Q: The target is a metal-dependent transcriptional regulator from a Tissierellia bacterium: MKLYESAEDYLETILMLSEELEQVRSVDVANKMSFSKASVSVAMKKLREQNLVEFDSDGGIHLLPKGREIAERVYQKHMAIARFLRQIGVDPVTATQEACKIEHDISEDTFLKLIAHSQAIEEMKNS

The starting nanobody is: EVQLQESGGGLVQAGGSLRLSCAASGRPISKLVAGWFRQAPGKEREFVAEIFRFGTLAYYADSVKGRFTISRDNAKNTVYLQMNSLKPEDTAVYYCAALDDTDDGFAYWGQGTQVTVSS

Predicted structure:
Amino acid sequence: MKLYESAEDYLETILMLSEELEQVRSVDVANKMSFSKASVSVAMKKLREQNLVEFDSDGGIHLLPKGREIAERVYQKHMAIARFLRQIGVDPVTATQEACKIEHDISEDTFLKLIAHSQAIEEMKNS
Amino acid sequence: EVQLQESGGGLVQAGGSLRLSCAASGRPISKLVAGWFRQAPGKEREFVAEIFRFGTLAYYADSVKGRFTISRDNAKNTVYLQMNSLKPEDTAVYYCAALDDTDDGFAYWGQGTQVTVSS
């Protein structure tokens, strides 16, 4: 199953919020992403239908195993790319924003080469 | 502040195995990217492995792929490096390292543990 980019962003956002909040609700997602409650409601319905999230009786959103796997992978790619961009001199805000765009548009092979360069930079820092 | 302490190094014959441990304190390892580096005498420090915060997503140097496995136990606040099929060229001081997601690179380092692989 191939997800569109906004679905991955929603899953990542739920993961991030779950580290800040005891319970993540649709309003928290809407606030974090600056989206309307209606748009988030539509997105959550689609994610639920795809078996990526579930809602508990209190309205709390929980990542199902497949949804968590996707969220974790997207998050790690974003952070790894952002780190590489900071290492080559991009300011932190721009690095975070552009890492998101880069992550969605590059192949896995390209991503792995970026990580290899990030690791090579680490080797040079204390040699 | 994060403090890292490696253990589990020692002398092992070629073909053998060792497991290195890295105990973290000060912050939960679940909030950090962790890795292992090594430095042999007279050589530059070399990347070995890196494990990201979530799941089992990890990256390895080509020289150790298939032989080494990085893992973590968040409950014990500990990172591991399982080293199998050891070779004399794996002889080095091994360093545990960590970074926050907002750091530019690995900011926290252990003092190292010696691994010696005899032929």
């Amino acid at each position: 199953m191939k997800l569109y980019e906004s679905a991955e962003d929603y899953l990542e956002t739920i993961l991030m919020l779950s580290e800040e909040l005891e319970q993540v609700r649709s309003v928290d997602v809407a606030n974090k992403m600056s989206f309307s409650k209606a748009s988030v409601s539509v997105a959550m319905k689609k994610l639920r239908e795809q078996n990526l999230v579930e809602f508990d009786s209190d309205g709390g959103i929980h990542l199902l195993p497949k949804g968590r796997e996707i969220a974790e992978r997207v998050y790690q790619k974003h952070m790894a790319i952002a780190r590489f961009l900071r290492q080559i001199g991009v300011d932190p805000v721009t690095a975070t924003q552009e890492a998101c765009k880069i992550e969605h548009d590059i192949s896995e092979d390209t991503f792995l080469k970026l990580i290899a360069h990030s690791q090579a930079i680490e080797e040079m820092k204390n040699s | 502040e994060v403090q890292l302490q490696e253990s589990g190094g020692g002398l092992v014959q070629a073909g053998g195995s060792l497991r290195l441990s890295c105990a973290a304190s000060g912050r939960p390892i679940s909030k950090l990217v962790a890795g292992w580096f090594r430095q042999a005498p007279g050589k530059e420090r070399e990347f070995v492995a890196e494990i990201f915060r979530f799941g089992t997503l990890a990256y390895y140097a080509d020289s150790v792929k298939g032989r080494f496995t990085i893992s973590r136990d968040n409950a014990k606040n500990t990172v591991y490096l399982q080293m199998n099929s050891l070779k004399p060229e794996d002889t080095a001081v091994y360093y545990c390292a960590a970074l926050d997601d907002t750091d530019d690179g690995f900011a926290y380092w252990g003092q190292g543990t010696q691994v010696t692989v005899s032929s």

How does it sit?

A: All structures and outcomes here are computed predictions, untested by experiment. Numbering is sequential along each chain, not an antibody scheme.

The nanobody lies across a mostly helical surface. Its CDR2 rests aromatic rings around target Tyr75 and Gln76 and forms salt bridges to target Glu19 and Arg83. CDR3 gathers around target Arg86, while framework residues cover target Glu122 and Glu123.

Q: The first step puts aspartate in place of Ala107. Quick sanity check: gain, loss, or wash?

A: Binder Ala107, in CDR3, has no stable target contact. The prediction is a gain, making this the incumbent, the best design so far and the base for further mutations. Aspartate finds no partner either. Binder Gly55 and Thr56 gain hydrogen bonds to target Gln76, but the contacts don't explain how.

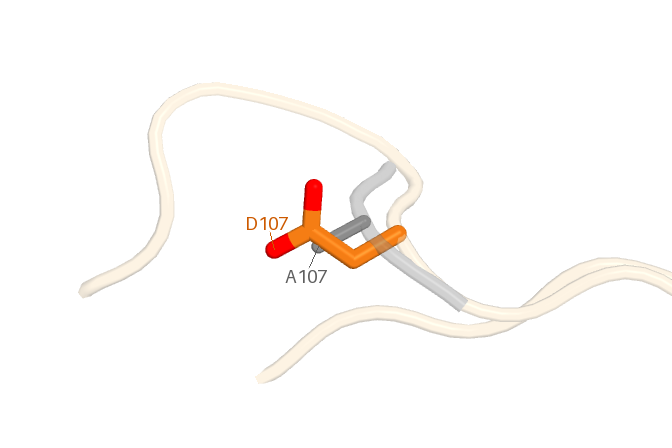
Aspartate (orange) in place of Ala107 (gray), with no target residue (blue in other close-ups) near enough to draw. In every panel, a dashed line is a polar contact in that particular model; the description keeps to bonds found in a majority of the models.

Q: Would I regret ordering methionine in place of Leu99, alanine in place of Asp103 and serine in place of Asp104?

A: Leu99 rests against target Arg83, Asp103 has a backbone hydrogen bond with target Arg86, and Asp104 salt-bridges that arginine. Not really; predicted binding is about unchanged, and the incumbent stays. Methionine and alanine keep their predecessors' contacts, while the salt bridge and the two recent bonds to target Gln76 disappear. Opposing effects may cancel.

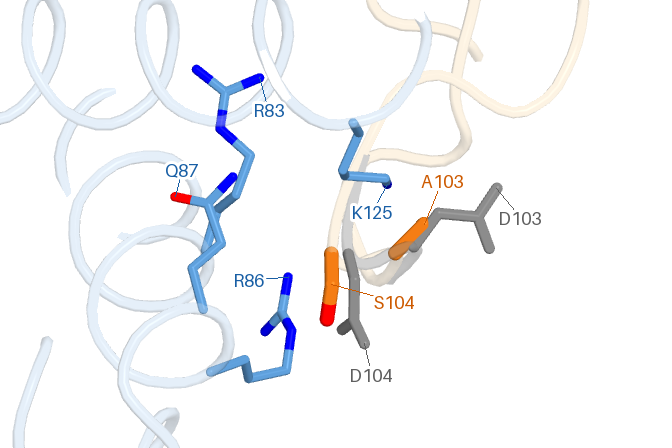
Serine in place of Asp104 and alanine in place of Asp103, beside target Arg86 and Gln87.

Q: Is binding enhanced by asparagine in place of Leu57, asparagine in place of Asp104 and tyrosine in place of Phe106?

A: Leu57 touches target Gln76 and Lys77, Asp104 pairs with target Arg86, and Phe106 lies against target Glu122. No, predicted binding falls sharply. Asn57 hydrogen-bonds to Gln76 but leaves Lys77, Asn104 loses the salt bridge, and Tyr106 keeps the old contacts. Lost charge or rearranged CDR2 contacts could be responsible.

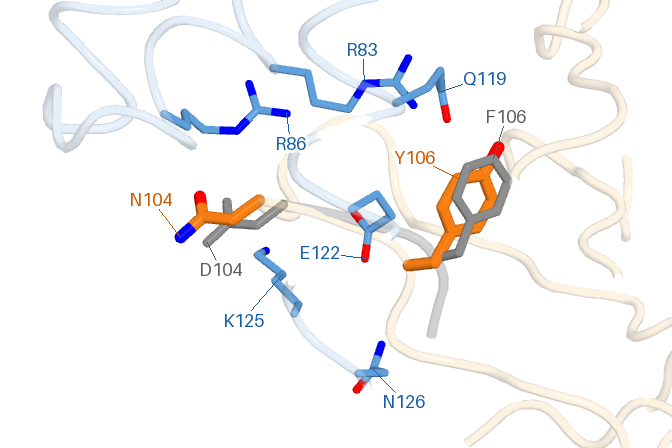
Asparagine in place of Asp104 and tyrosine in place of Phe106, near target Arg86 and Glu122.

Q: Is binding lost with tyrosine in place of Phe54 and isoleucine in place of Leu99?

A: Phe54 nestles among target Leu15, Glu72, Tyr75 and Gln76; Leu99 meets target Arg83. Yes, predicted binding declines steeply. No reliable pose emerges, so new contacts are unknown. The added hydroxyl may crowd the ring's site, or isoleucine's branching may distort CDR3.

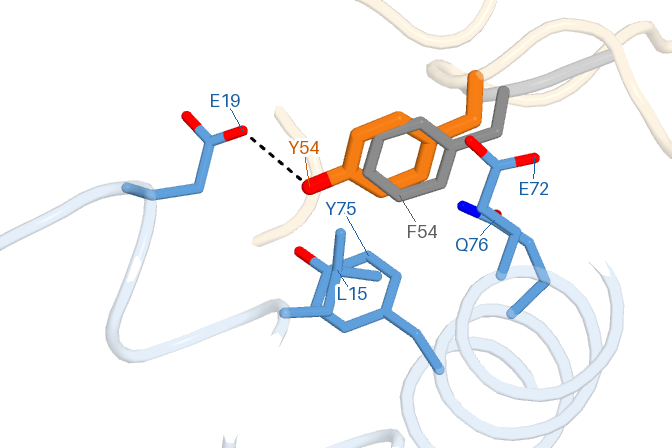
Tyrosine in place of Phe54, among target Leu15, Glu72 and Tyr75.

Q: Glutamine in place of Asp101 and tyrosine in place of Asp104: gain, loss, or wash?

A: Asp101 hydrogen-bonds to target Tyr75 and touches target Met79; Asp104 engages target Arg86 and Gln87. A large predicted loss, with the nanobody's placement uncertain. Removing two negative charges near the target's arginines is a plausible cause, as is added bulk.

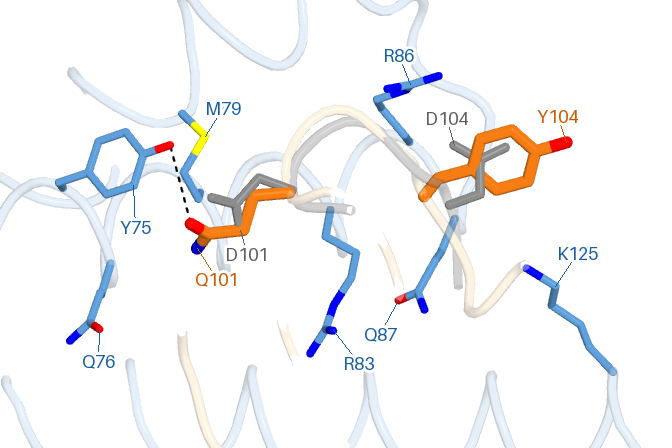
Glutamine in place of Asp101 and tyrosine in place of Asp104, near target Tyr75, Met79 and Arg86.

Q: Would I regret lysine in place of Glu50 and serine in place of Phe54?

A: Glu50 salt-bridges target Arg83 and hydrogen-bonds to target Gln119; Phe54 covers the patch around target Leu15. Probably; modelled binding is far worse, without a dependable pose. Lysine could repel Arg83, and serine is probably too small to cover that patch.

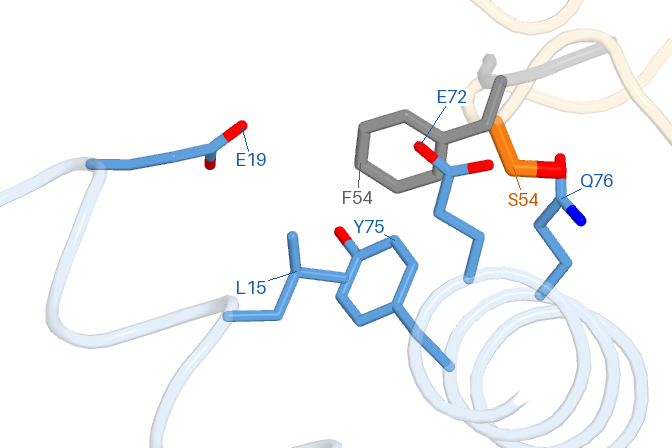
Serine in place of Phe54, overlaid on the earlier pose beside target Leu15 and Tyr75.

Q: Does binding improve with threonine in place of Phe52, leucine in place of Gly55 and isoleucine in place of Leu99?

A: Phe52 lies on target Gln76 and Ala80, Gly55 has a backbone bond with that glutamine, and Leu99 touches target Arg83. No, expected binding drops greatly, and the pose is unresolved. Losing a broad ring or glycine's backbone freedom might unsettle CDR2, though isoleucine could contribute.

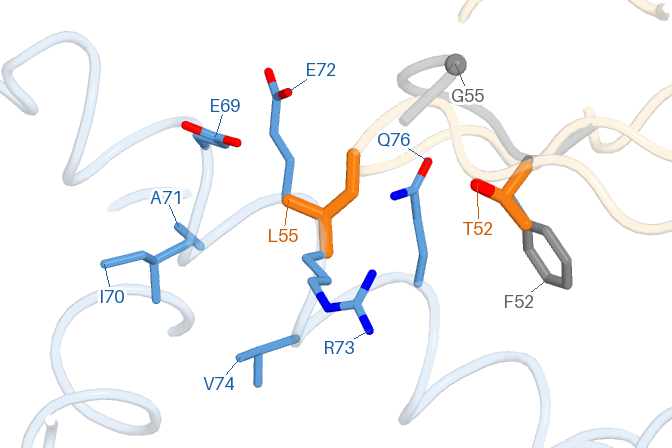
Threonine in place of Phe52 and leucine in place of Gly55, overlaid on the earlier pose near target Glu72 and Gln76.

Q: Is binding lost with just serine in place of Asp104?

A: Asp104 has its salt bridge to target Arg86 and a backbone bond with target Gln87. Yes, predicted binding declines. Serine keeps the backbone bond and still touches Arg86, but cannot pair charges. This isolated mutation suggests that negative charge helps here.

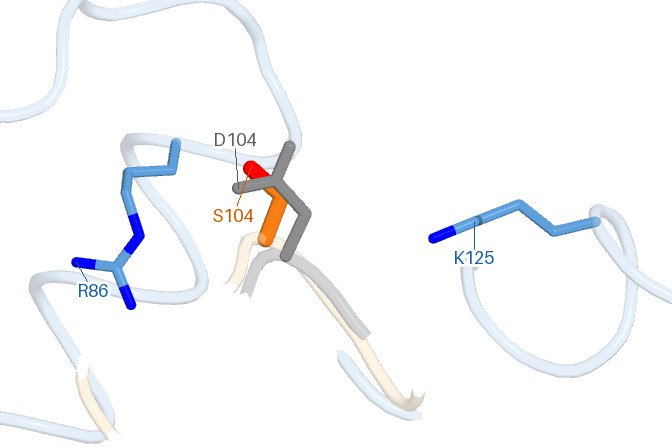
Serine in place of Asp104, with target Arg86 and Lys125.

Q: Gain, loss, or wash for isoleucine in place of Arg53, serine in place of Tyr59 and serine in place of Gly105?

A: Arg53 salt-bridges target Glu19 and hydrogen-bonds to target Tyr75. Tyr59 covers target Phe111, Leu112 and Ile115, while Gly105 only grazes target Glu122 and Lys125. A heavy computed loss, leaving no trustworthy pose. Giving up both a charge pair and hydrophobic cover may explain it.

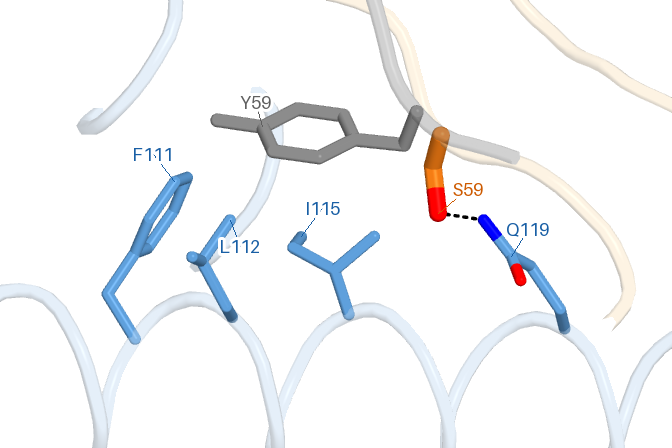
Serine in place of Tyr59, facing target Phe111, Leu112 and Ile115.

Q: Would I regret ordering aspartate in place of Glu50, lysine in place of Arg53 and glutamate in place of Asp101?

A: The originals reach target Arg83, Glu19 and Tyr75, respectively. Probably; predicted binding gets much worse, and the contacts cannot be read reliably. Every charge is preserved, so reach and geometry apparently matter for at least one position.

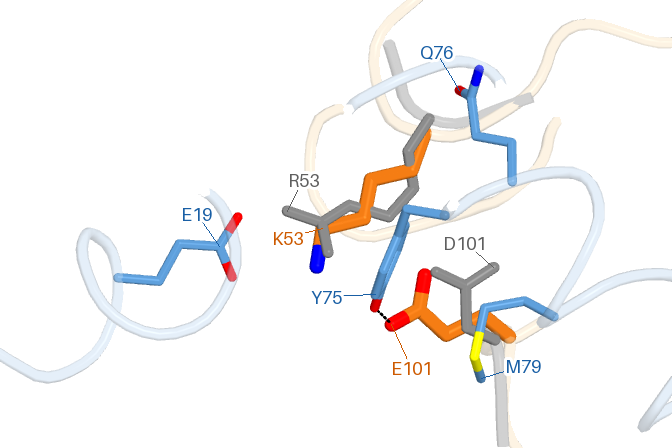
Glutamate in place of Asp101 and lysine in place of Arg53, near target Glu19 and Tyr75.

Q: Is binding enhanced by tyrosine in place of Leu32, methionine in place of Leu99 and alanine in place of Asp103?

A: Leu32, in CDR1, has no lasting target contact; Leu99 and Asp103 meet target Arg83 and Arg86. Yes, predicted binding improves, and this becomes the incumbent. Tyr32 gains no steady partner, and Met99 and Ala103 keep the old contacts. Binder Leu57 and Tyr59 pick up target Phe111 and Ala116, although some contacts go, including Asp104's bridge to target Arg86. No mutation earns sole credit, but Met99 and Ala103 may be what offsets Ser104 in the earlier wash.

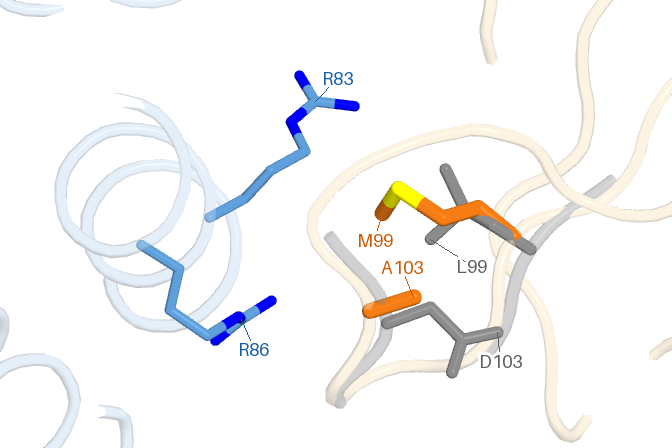
Alanine in place of Asp103 and methionine in place of Leu99, beside target Arg83 and Arg86.

Q: Is binding lost with leucine in place of each of Phe54, Tyr59 and Phe106?

A: These rings rest around target Tyr75, Ile115 and Glu122, respectively. Yes, modelled binding declines severely, with no settled pose. Leucine is hydrophobic too, so ring size or flatness probably matters somewhere among them.

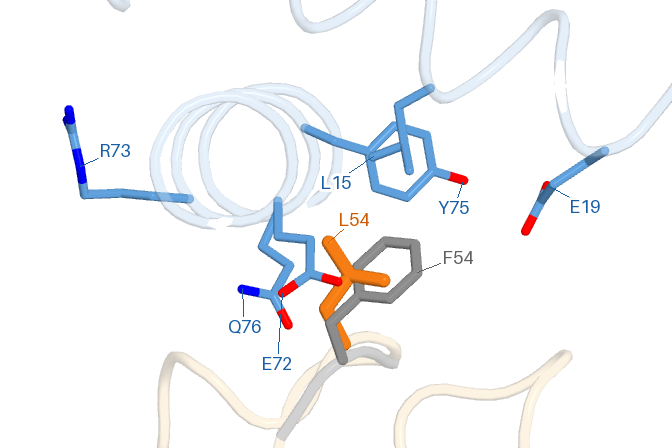
Leucine in place of Phe54, overlaid on the earlier pose near target Leu15 and Tyr75.

Q: Quick check on valine in place of Glu50 and isoleucine in place of Asp101: gain, loss, or wash?

A: Glu50 bonds to target Arg83 and Gln119, and Asp101 to target Tyr75. A large predicted loss, with no clear placement. Nonpolar side chains cannot make those bonds, which is the likely reason.

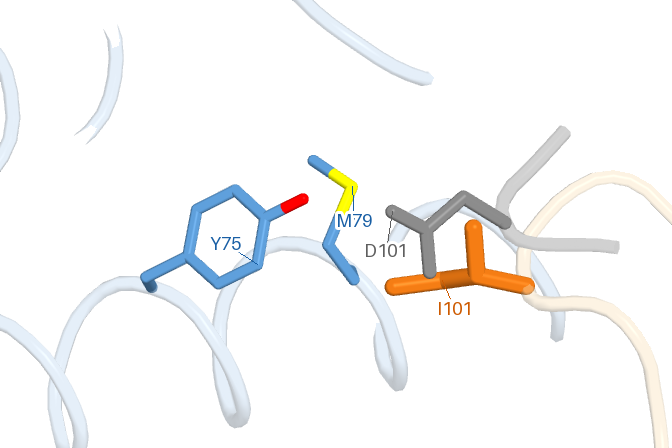
Isoleucine in place of Asp101, beside target Tyr75 and Met79.

Q: Would I regret isoleucine in place of Phe52 and lysine in place of Phe54?

A: Phe52 now covers target Gln76, Met79 and Ala80, while Phe54 sits by target Leu15 and Tyr75. Probably; expected binding is far worse and the pose uncertain. CDR2 loses two packing rings and may have to bury a charge.

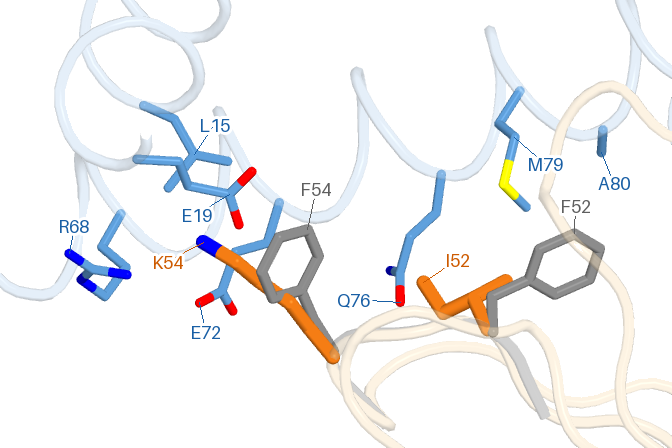
Lysine in place of Phe54 and isoleucine in place of Phe52, overlaid on the earlier pose near target Leu15, Gln76 and Met79.

Q: Does binding improve with threonine in place of Ala58 and tyrosine in place of Phe106?

A: Ala58 has no regular target partner; Phe106 leans on target Glu122 and shares a backbone bond with it. Yes, predicted binding improves, giving a new incumbent. Contacts are unchanged and don't explain the gain. It does suggest that Tyr106 alone is not behind the earlier loss with two asparagines.

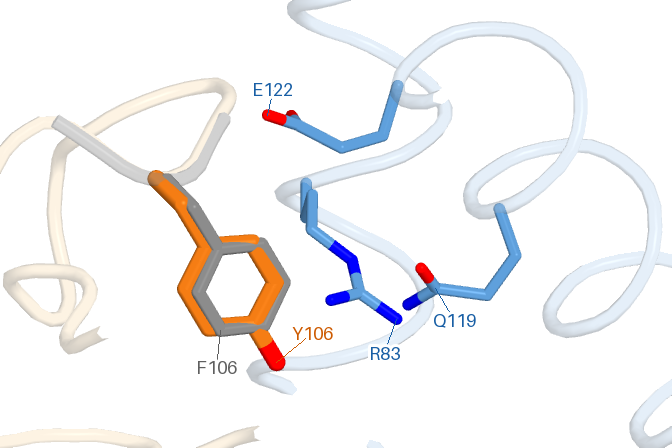
Tyrosine in place of Phe106, with target Arg83, Gln119 and Glu122.

Q: Is binding lost with glutamate in place of Tyr106?

A: Tyr106 lies against target Glu122. Yes, predicted binding plunges, and no credible pose remains. Glutamate probably sacrifices the ring's packing while setting like charges together.

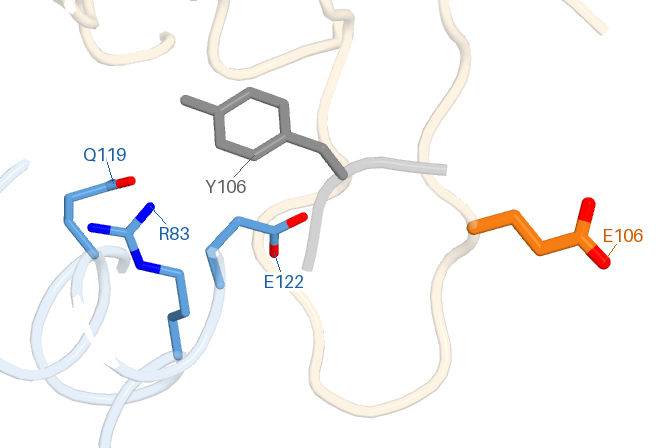
Glutamate in place of Tyr106, overlaid on the earlier pose beside target Gln119 and Glu122.

Q: Glutamine in place of Glu50, serine in place of Thr56 and arginine in place of Tyr106: gain, loss, or wash?

A: Glu50 pairs with target Arg83, Thr56 hydrogen-bonds to target Gln76, and Tyr106 covers target Glu122. A large computed loss, with the pose in doubt. The missing charge or ring seems likelier to matter than the serine, though none is isolated.

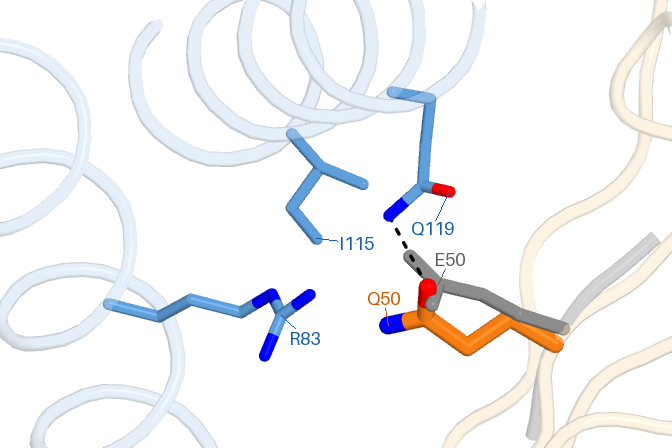
Glutamine in place of Glu50, near target Arg83, Ile115 and Gln119.

Q: Which design comes out best?

A: The incumbent carrying Tyr32, Thr58, Met99, Ala103, Tyr106 and Asp107. It has a confidently modelled interface and is predicted to bind far better than the start: EVQLQESGGGLVQAGGSLRLSCAASGRPISKYVAGWFRQAPGKEREFVAEIFRFGTLTYYADSVKGRFTISRDNAKNTVYLQMNSLKPEDTAVYYCAAMDDTADGYDYWGQGTQVTVSS

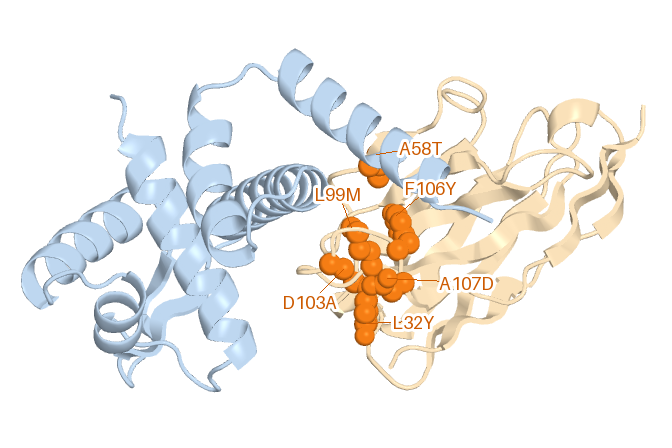
The final complex, target pale blue and binder pale orange, with mutated side chains as orange spheres.

Q: What does this target want from a binder?

A: The predictions favor aromatic rings against its helices: binder Phe52 and Phe54 around target Gln76, Tyr59 on target Ile115, and tyrosine or phenylalanine at 106 on target Glu122. They also favor precisely placed charges: binder Glu50 at target Arg83, Arg53 at target Glu19, and Asp101 at target Tyr75. Binder Asp104 is favored near target Arg86 and Lys125, the latter being its final salt-bridge partner.

Avoid shrinking those rings, removing or resizing those charged side chains, or putting glutamate at 106, bearing in mind that most of this evidence comes from combined mutations. The predicted gains come with changes outside the contact surface, or with ones that preserve the residue's existing packing and backbone bonds.